# Mutations in a nanobody against a bacterial carrier domain-containing protein

Target, a bacterial carrier domain-containing protein: MEETTTTPGRSREQVENWLVNRIAEVAGLSQDAVDIQSPFVDYRLDSAVAVTVTAEFSRWLGRELPITAFWEYPTIQSLAGAVASDGGAAPSGI

Starting nanobody: QVQLQESGGGLVQAGGSLRLSCAASGNVSSTAAMGWYRQAPGKERELVAGIMSPAMIVYADSVKGRFTISRDNAKNTVYLQMNSLKPEDTAVYYCAVVQVNRARGGRVYRYWGQGTQVTVSS

The site spanned target residues Q37 to A50 and I67 to S78, a mix of loops and short helices. In the starting nanobody, CDR1 reached target V41 and W71, CDR2 lay by target D46, S47 and A50, and CDR3 covered target P39 and P74. Nanobody framework residues met target T68, W71 and E72.

All structures and outcomes here were computed, and none was checked by experiment. Numbering is sequential along each chain, not an antibody scheme. Each variant was built on the working design, the best one up to that point, and compared with it.

## G106D

G106D, when placed in the starting design, shifted predicted binding unfavorably. This CDR3 glycine had only grazed target Q37, T75 and Q77. The aspartate variant could not be placed reliably on the target, so no contacts explained the loss, and it was dropped.

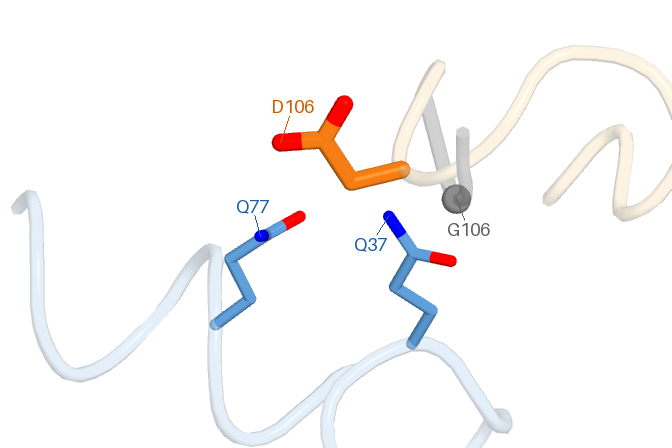
G106D near target Q37 and Q77, with the old side chain gray, the new one orange and target residues blue. Only one of the repeated predictions is pictured each time, with dashes for its possible hydrogen bonds; the text follows the consensus of the predictions, so the two can differ.

## A55D

With A55D in place, the target was predicted to be engaged about as well as before. The CDR2 alanine had rested against target D46 and hydrogen-bonded through its backbone to target S47. Aspartate kept only a faint contact with S47. The contacts did not explain why this cost so little, and alanine stayed.

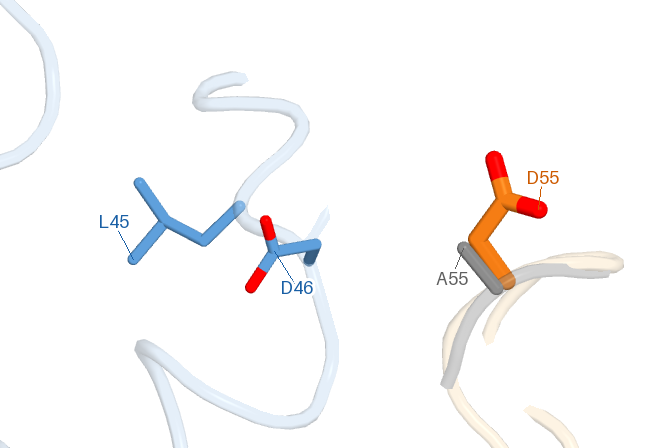
A55D beside target L45 and D46.

## A55P and G106I

I'd call A55P with G106I a heavy loser for predicted binding. The model found no dependable pose, and the pair was discarded. Proline removes a backbone NH where CDR2 had bonded to target S47, while isoleucine adds a branched side chain near target Q37. Either could have been responsible.

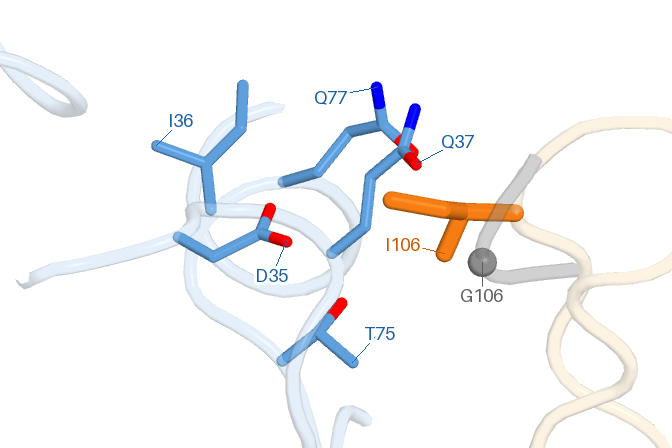
G106I laid onto the earlier design's pose, near target D35, I36, Q37, T75 and Q77.

## M56F

M56F shifted predicted binding favorably and entered the working design. The CDR2 methionine had leaned on target A50, whereas phenylalanine reached target L45 and D46 as well. A broad, rigid ring probably covered this partly nonpolar patch more fully than a flexible chain could.

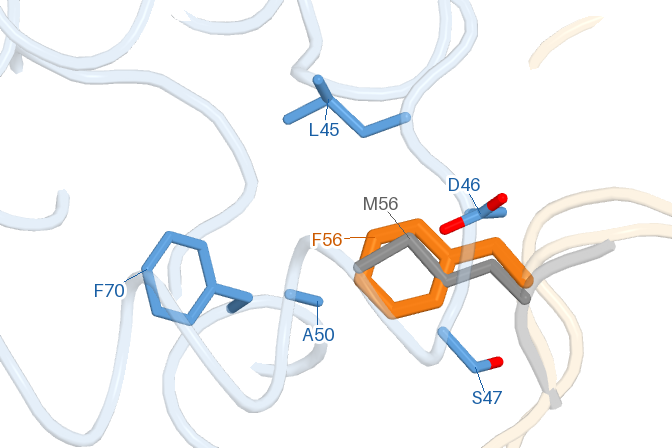
M56F among target L45, D46, S47, A50 and F70.

## G50W and G106K

With G50W and G106K in place, modelled engagement was far worse than the working design's. Nanobody G50 in CDR2 had just brushed target W71, and G106 had skimmed target Q37 and Q77. The variant had no trustworthy pose and was dropped. Two large side chains replacing glycines may have crowded the interface, but their effects could not be separated.

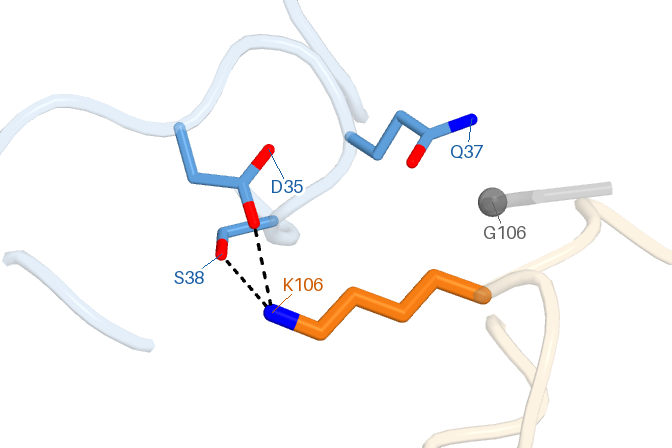
G106K near target D35, Q37 and S38.

## V58I

I'd call V58I a winner for predicted binding, and it was carried forward. The CDR2 valine had contacted target I67, T68 and W71, and isoleucine kept the first two. Meanwhile, nanobody Y37 gained a hydrogen bond to target W71 and nanobody M34 lost one. The extra methylene may have improved the fit, though the contacts showed no obvious net gain.

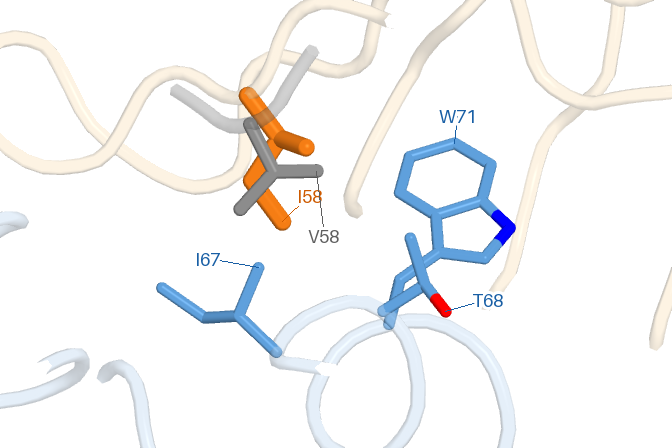
V58I beside target I67, T68 and W71.

## R102Y

R102Y, placed in the working design, shifted predicted binding unfavorably and was rejected. By this stage the CDR3 arginine formed a salt bridge with target D42. Tyrosine hydrogen-bonded to target S38 and D42 and lay against S38 and P39. Those added contacts brought no benefit, perhaps because a rigid ring suited this polar edge less well.

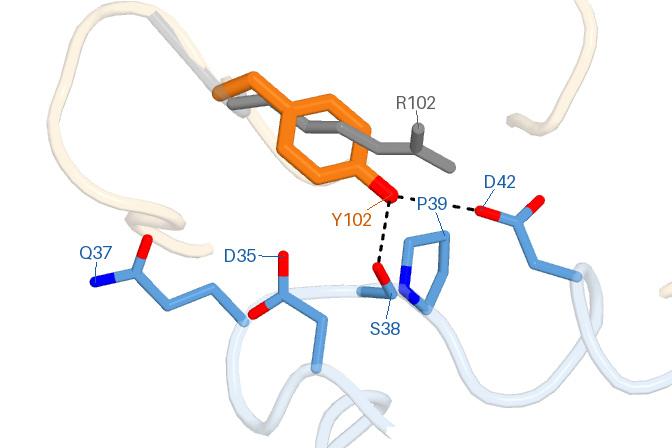
R102Y near target D35, Q37, S38, P39 and D42.

## M52T

With M52T in place, the target was predicted to be engaged less well, so methionine stayed. This CDR2 residue had reached target W71, but threonine met target V41 instead. Nanobody Y37 also lost its hydrogen bond to W71, and nanobody F56 lost contact with target L45. Threonine was probably too short to fill this hydrophobic space.

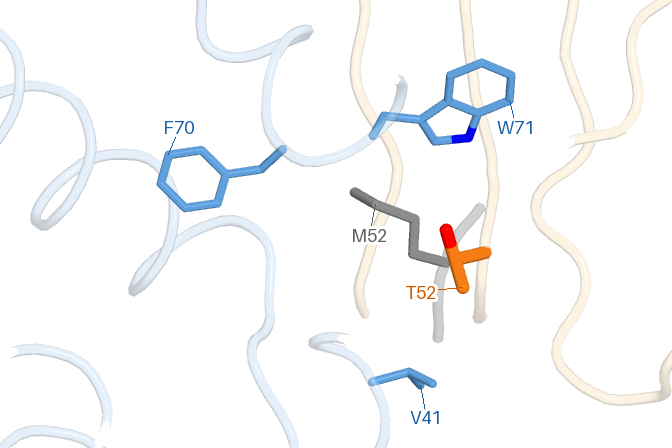
M52T near target V41, F70 and W71.

## G106N

I'd call G106N a major loser for predicted binding, and it was not kept. Where glycine had hardly met the target, asparagine lay against target Q37 and hydrogen-bonded to it. However, nanobody V100 lost target P74 and T75, and nanobody Y37 lost its bond to target W71. The local gain seemed to come at the expense of how the rest of the binder sat.

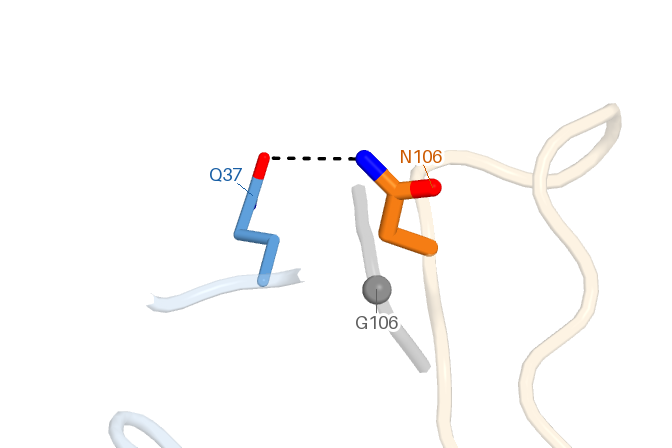
G106N beside target Q37.

## A33K and F56Y

A33K and F56Y together shifted predicted binding sharply for the worse and were discarded. Nanobody A33 in CDR1 had sat against target W71, while F56 contacted target L45, D46, S47, A50, I67 and F70. No credible pose emerged. A long, charged lysine beside the tryptophan was a plausible cause, but this pair could not establish that.

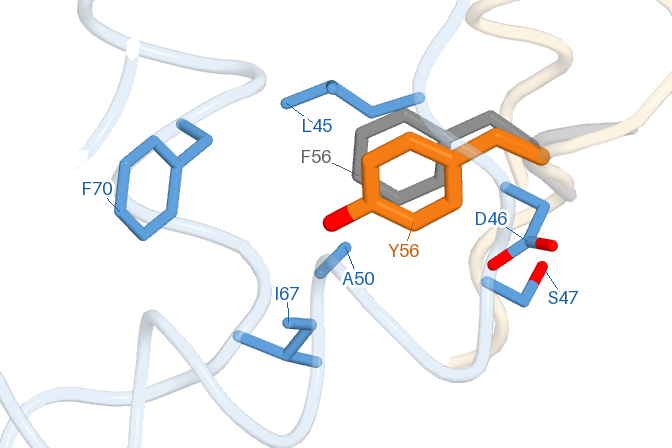
F56Y among target L45, D46, S47, A50, I67 and F70.

## A33N

With A33N in place, modelled engagement was better, and the mutation joined the working design. Asparagine kept alanine's contact with target W71 and added a hydrogen bond to its backbone. Nanobody M34 regained its own backbone bond to W71, although nanobody Y37 lost its bond there and I58 lost target I67. A compact amide appeared well suited to reaching the main chain beside the ring.

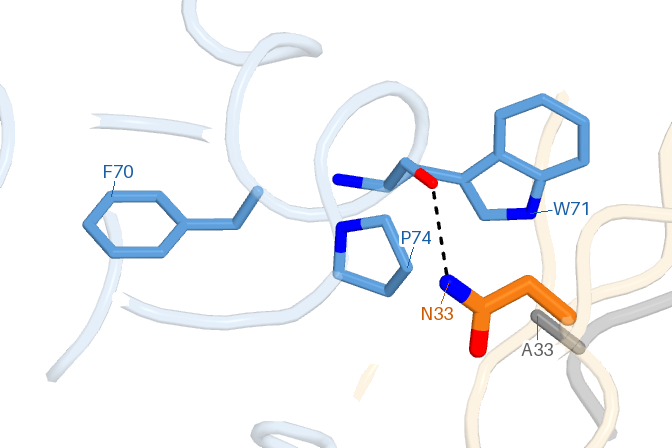
A33N near target F70, W71 and P74.

## A55R and Y109E

I'd call A55R with Y109E a winner for predicted binding, and both were kept. Arginine preserved the contact with target D46 and the backbone-to-backbone bond with target S47, lost the other bond to S47, and added a salt bridge to D46. CDR3 position 109 had no lasting target contact with either side chain. The salt bridge was the likelier explanation, but neither mutation was tested alone.

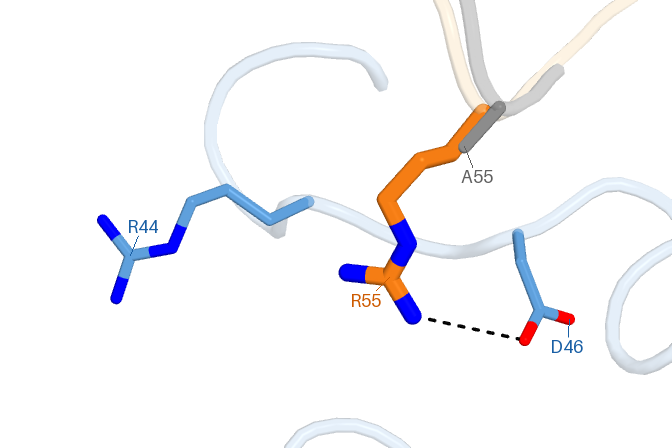
A55R near target R44 and D46.

## G106Q

G106Q shifted predicted binding unfavorably, and glycine was retained. Glutamine made fuller contact with target Q37, but nanobody G105 lost its backbone hydrogen bond to that residue and nanobody V100 lost target T75. As with asparagine, a side chain here seemed to disturb neighboring contacts, suggesting that the loop relied on glycine's small size or backbone freedom.

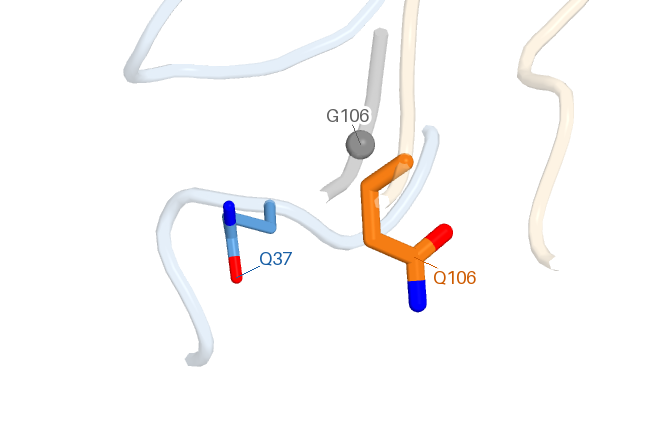
G106Q beside target Q37.

## N33T

With N33T in place, predicted engagement was far worse, so asparagine stayed. Threonine still touched target W71 but made no hydrogen bond to its backbone. Nanobody M34 lost its bond to W71 too, and nanobody M52 traded target F40 for W71. Since alanine had also lacked asparagine's bond, threonine's branching near the backbone may have added to the damage.

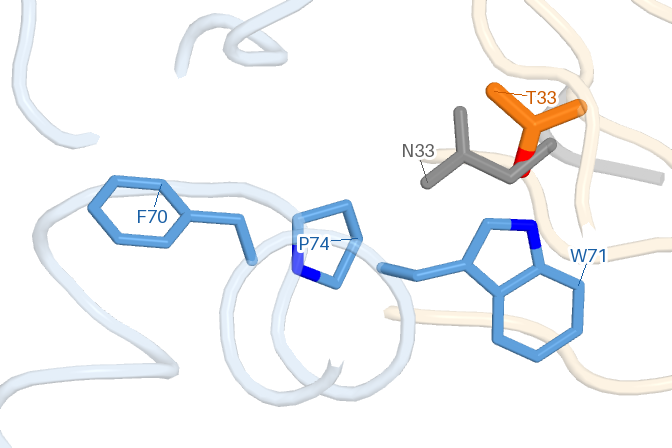
N33T near target F70, W71 and P74.

## A96N

I'd call A96N a loser for predicted binding, and it was dropped. This alanine at the base of CDR3 had scarcely reached target W71, and asparagine hydrogen-bonded to it. In exchange, nanobody M34 lost its bond to W71, and nanobody M52 moved from target F40 and V41 onto W71. The larger side chain probably upset the fit around the tryptophan.

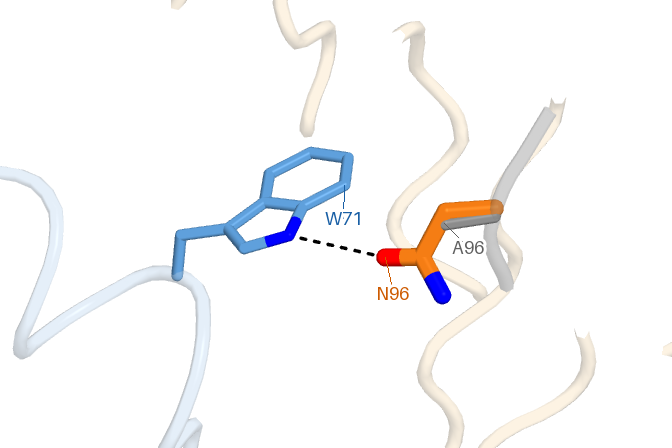
A96N beside target W71.

## R102E and V108L

R102E and V108L, placed together in CDR3, shifted predicted binding unfavorably and were rejected. Glutamate kept the contact with target P39 but replaced the salt bridge to target D42 with a close pair of negative charges. Leucine kept target P74 and added S78, and nanobody T31 gained target P39. Repulsion was the likelier cause, though V108L was never isolated.

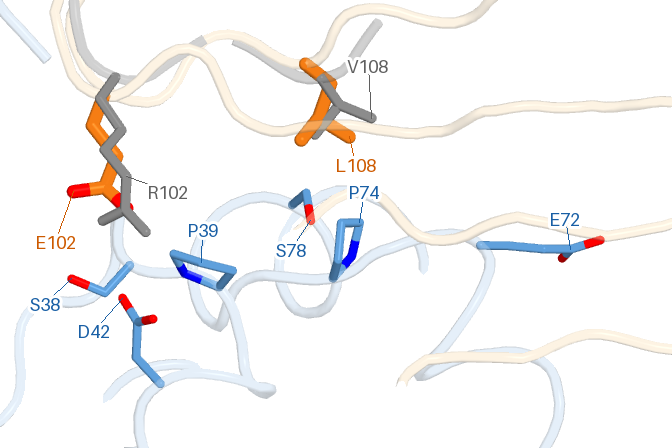
R102E and V108L near target S38, P39, D42, E72, P74 and S78.

## G105L

With G105L in place, the target was predicted to be engaged about equally well, and the working design stood. Both residues hydrogen-bonded to target Q37 through the CDR3 backbone. That bond needs no particular side chain, which probably explained why leucine was tolerated without helping.

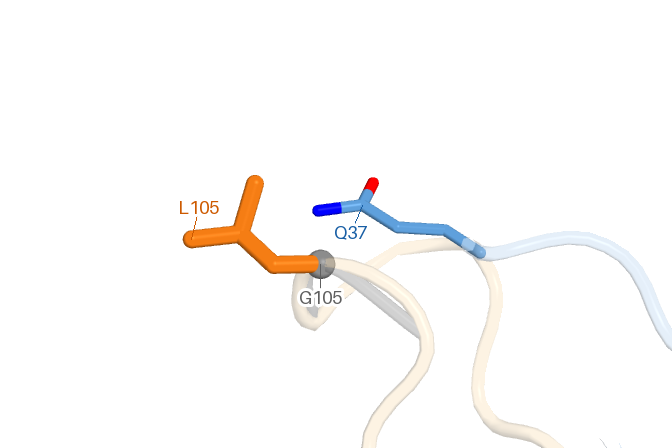
G105L beside target Q37.

## T31A

I'd call T31A neutral for predicted binding, and it was not adopted. The CDR1 threonine had rested on target V41, which alanine only just reached. That contact apparently contributed little.

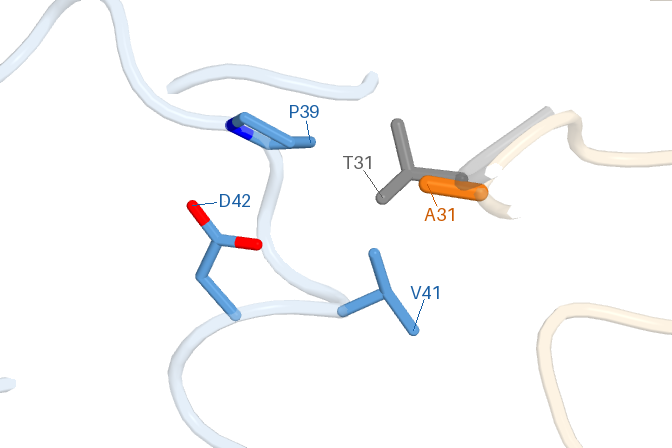
T31A near target P39, V41 and D42.

## F56Y and R102I

F56Y with R102I left predicted binding about where it was, and neither was carried forward. Tyrosine kept target L45, D46 and A50 but lost F70. Isoleucine gave up the salt bridge to target D42 and only grazed P39, while nanobody T31 gained target P39 and M52 gained target W71. The salt bridge therefore looked dispensable in this setting. Tyrosine's tolerance here also pointed toward A33K in the earlier pair, without proving it.

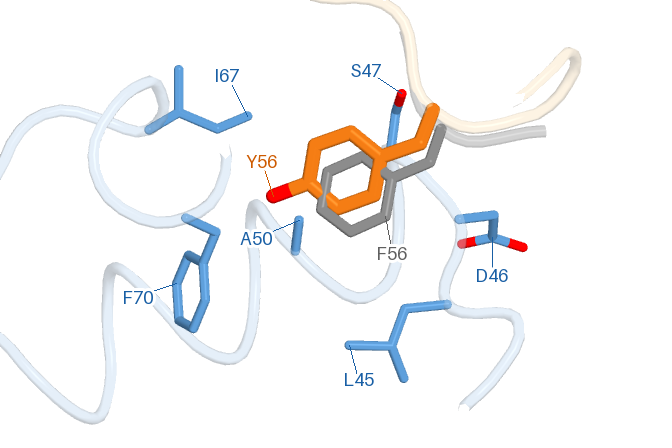
F56Y among target L45, D46, S47, A50, I67 and F70.

## The final design

The best design carried A33N, A55R, M56F, V58I and Y109E. Its modelled interface was confident, and its predicted binding was far better than the starting nanobody's.

Final nanobody: QVQLQESGGGLVQAGGSLRLSCAASGNVSSTANMGWYRQAPGKERELVAGIMSPRFIIYADSVKGRFTISRDNAKNTVYLQMNSLKPEDTAVYYCAVVQVNRARGGRVERYWGQGTQVTVSS

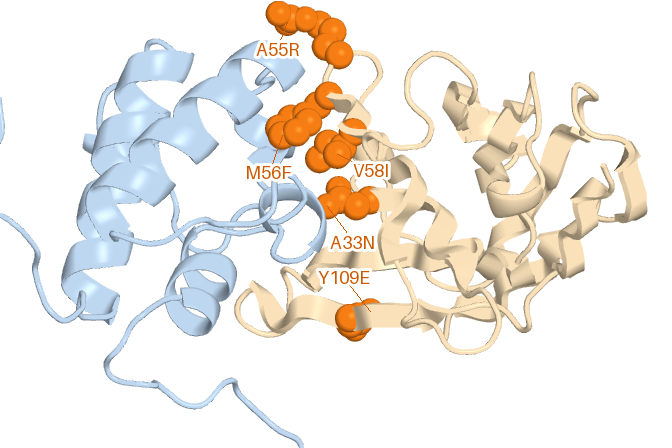
The whole final complex, with the target pale blue, the binder pale orange and side chains that differ from the start as orange spheres.

## What this target wants from a binder

The predictions favored an interface built around target W71, flanked by nanobody N33, Y37, L47 and V98, with hydrogen bonds from N33 and the M34 backbone. Asparagine was preferred at nanobody position 33, and alanine over asparagine at 96.

In CDR2, the models favored a long hydrophobic residue at 52 against target F40, V41 and F70, an aromatic ring at 56 over target L45 and A50, and isoleucine at 58 by target I67 and T68. Arginine at 55 complemented target D46, although its predicted benefit was seen only alongside Y109E.

In CDR3, valines at 98, 100 and 108 covered target P74, and glycine was favored at 106, where every variant with a replacement fared worse. Arginine at 102 suited target D42 without appearing essential. Nanobody positions 31 and 105 tolerated the substitutions tried.

The predictions argued against threonine at 33 or 52, tyrosine at 102 and, less certainly, an acidic residue facing target D42. They also disfavored gaining a local contact at the cost of established ones around target W71, P74 and T75.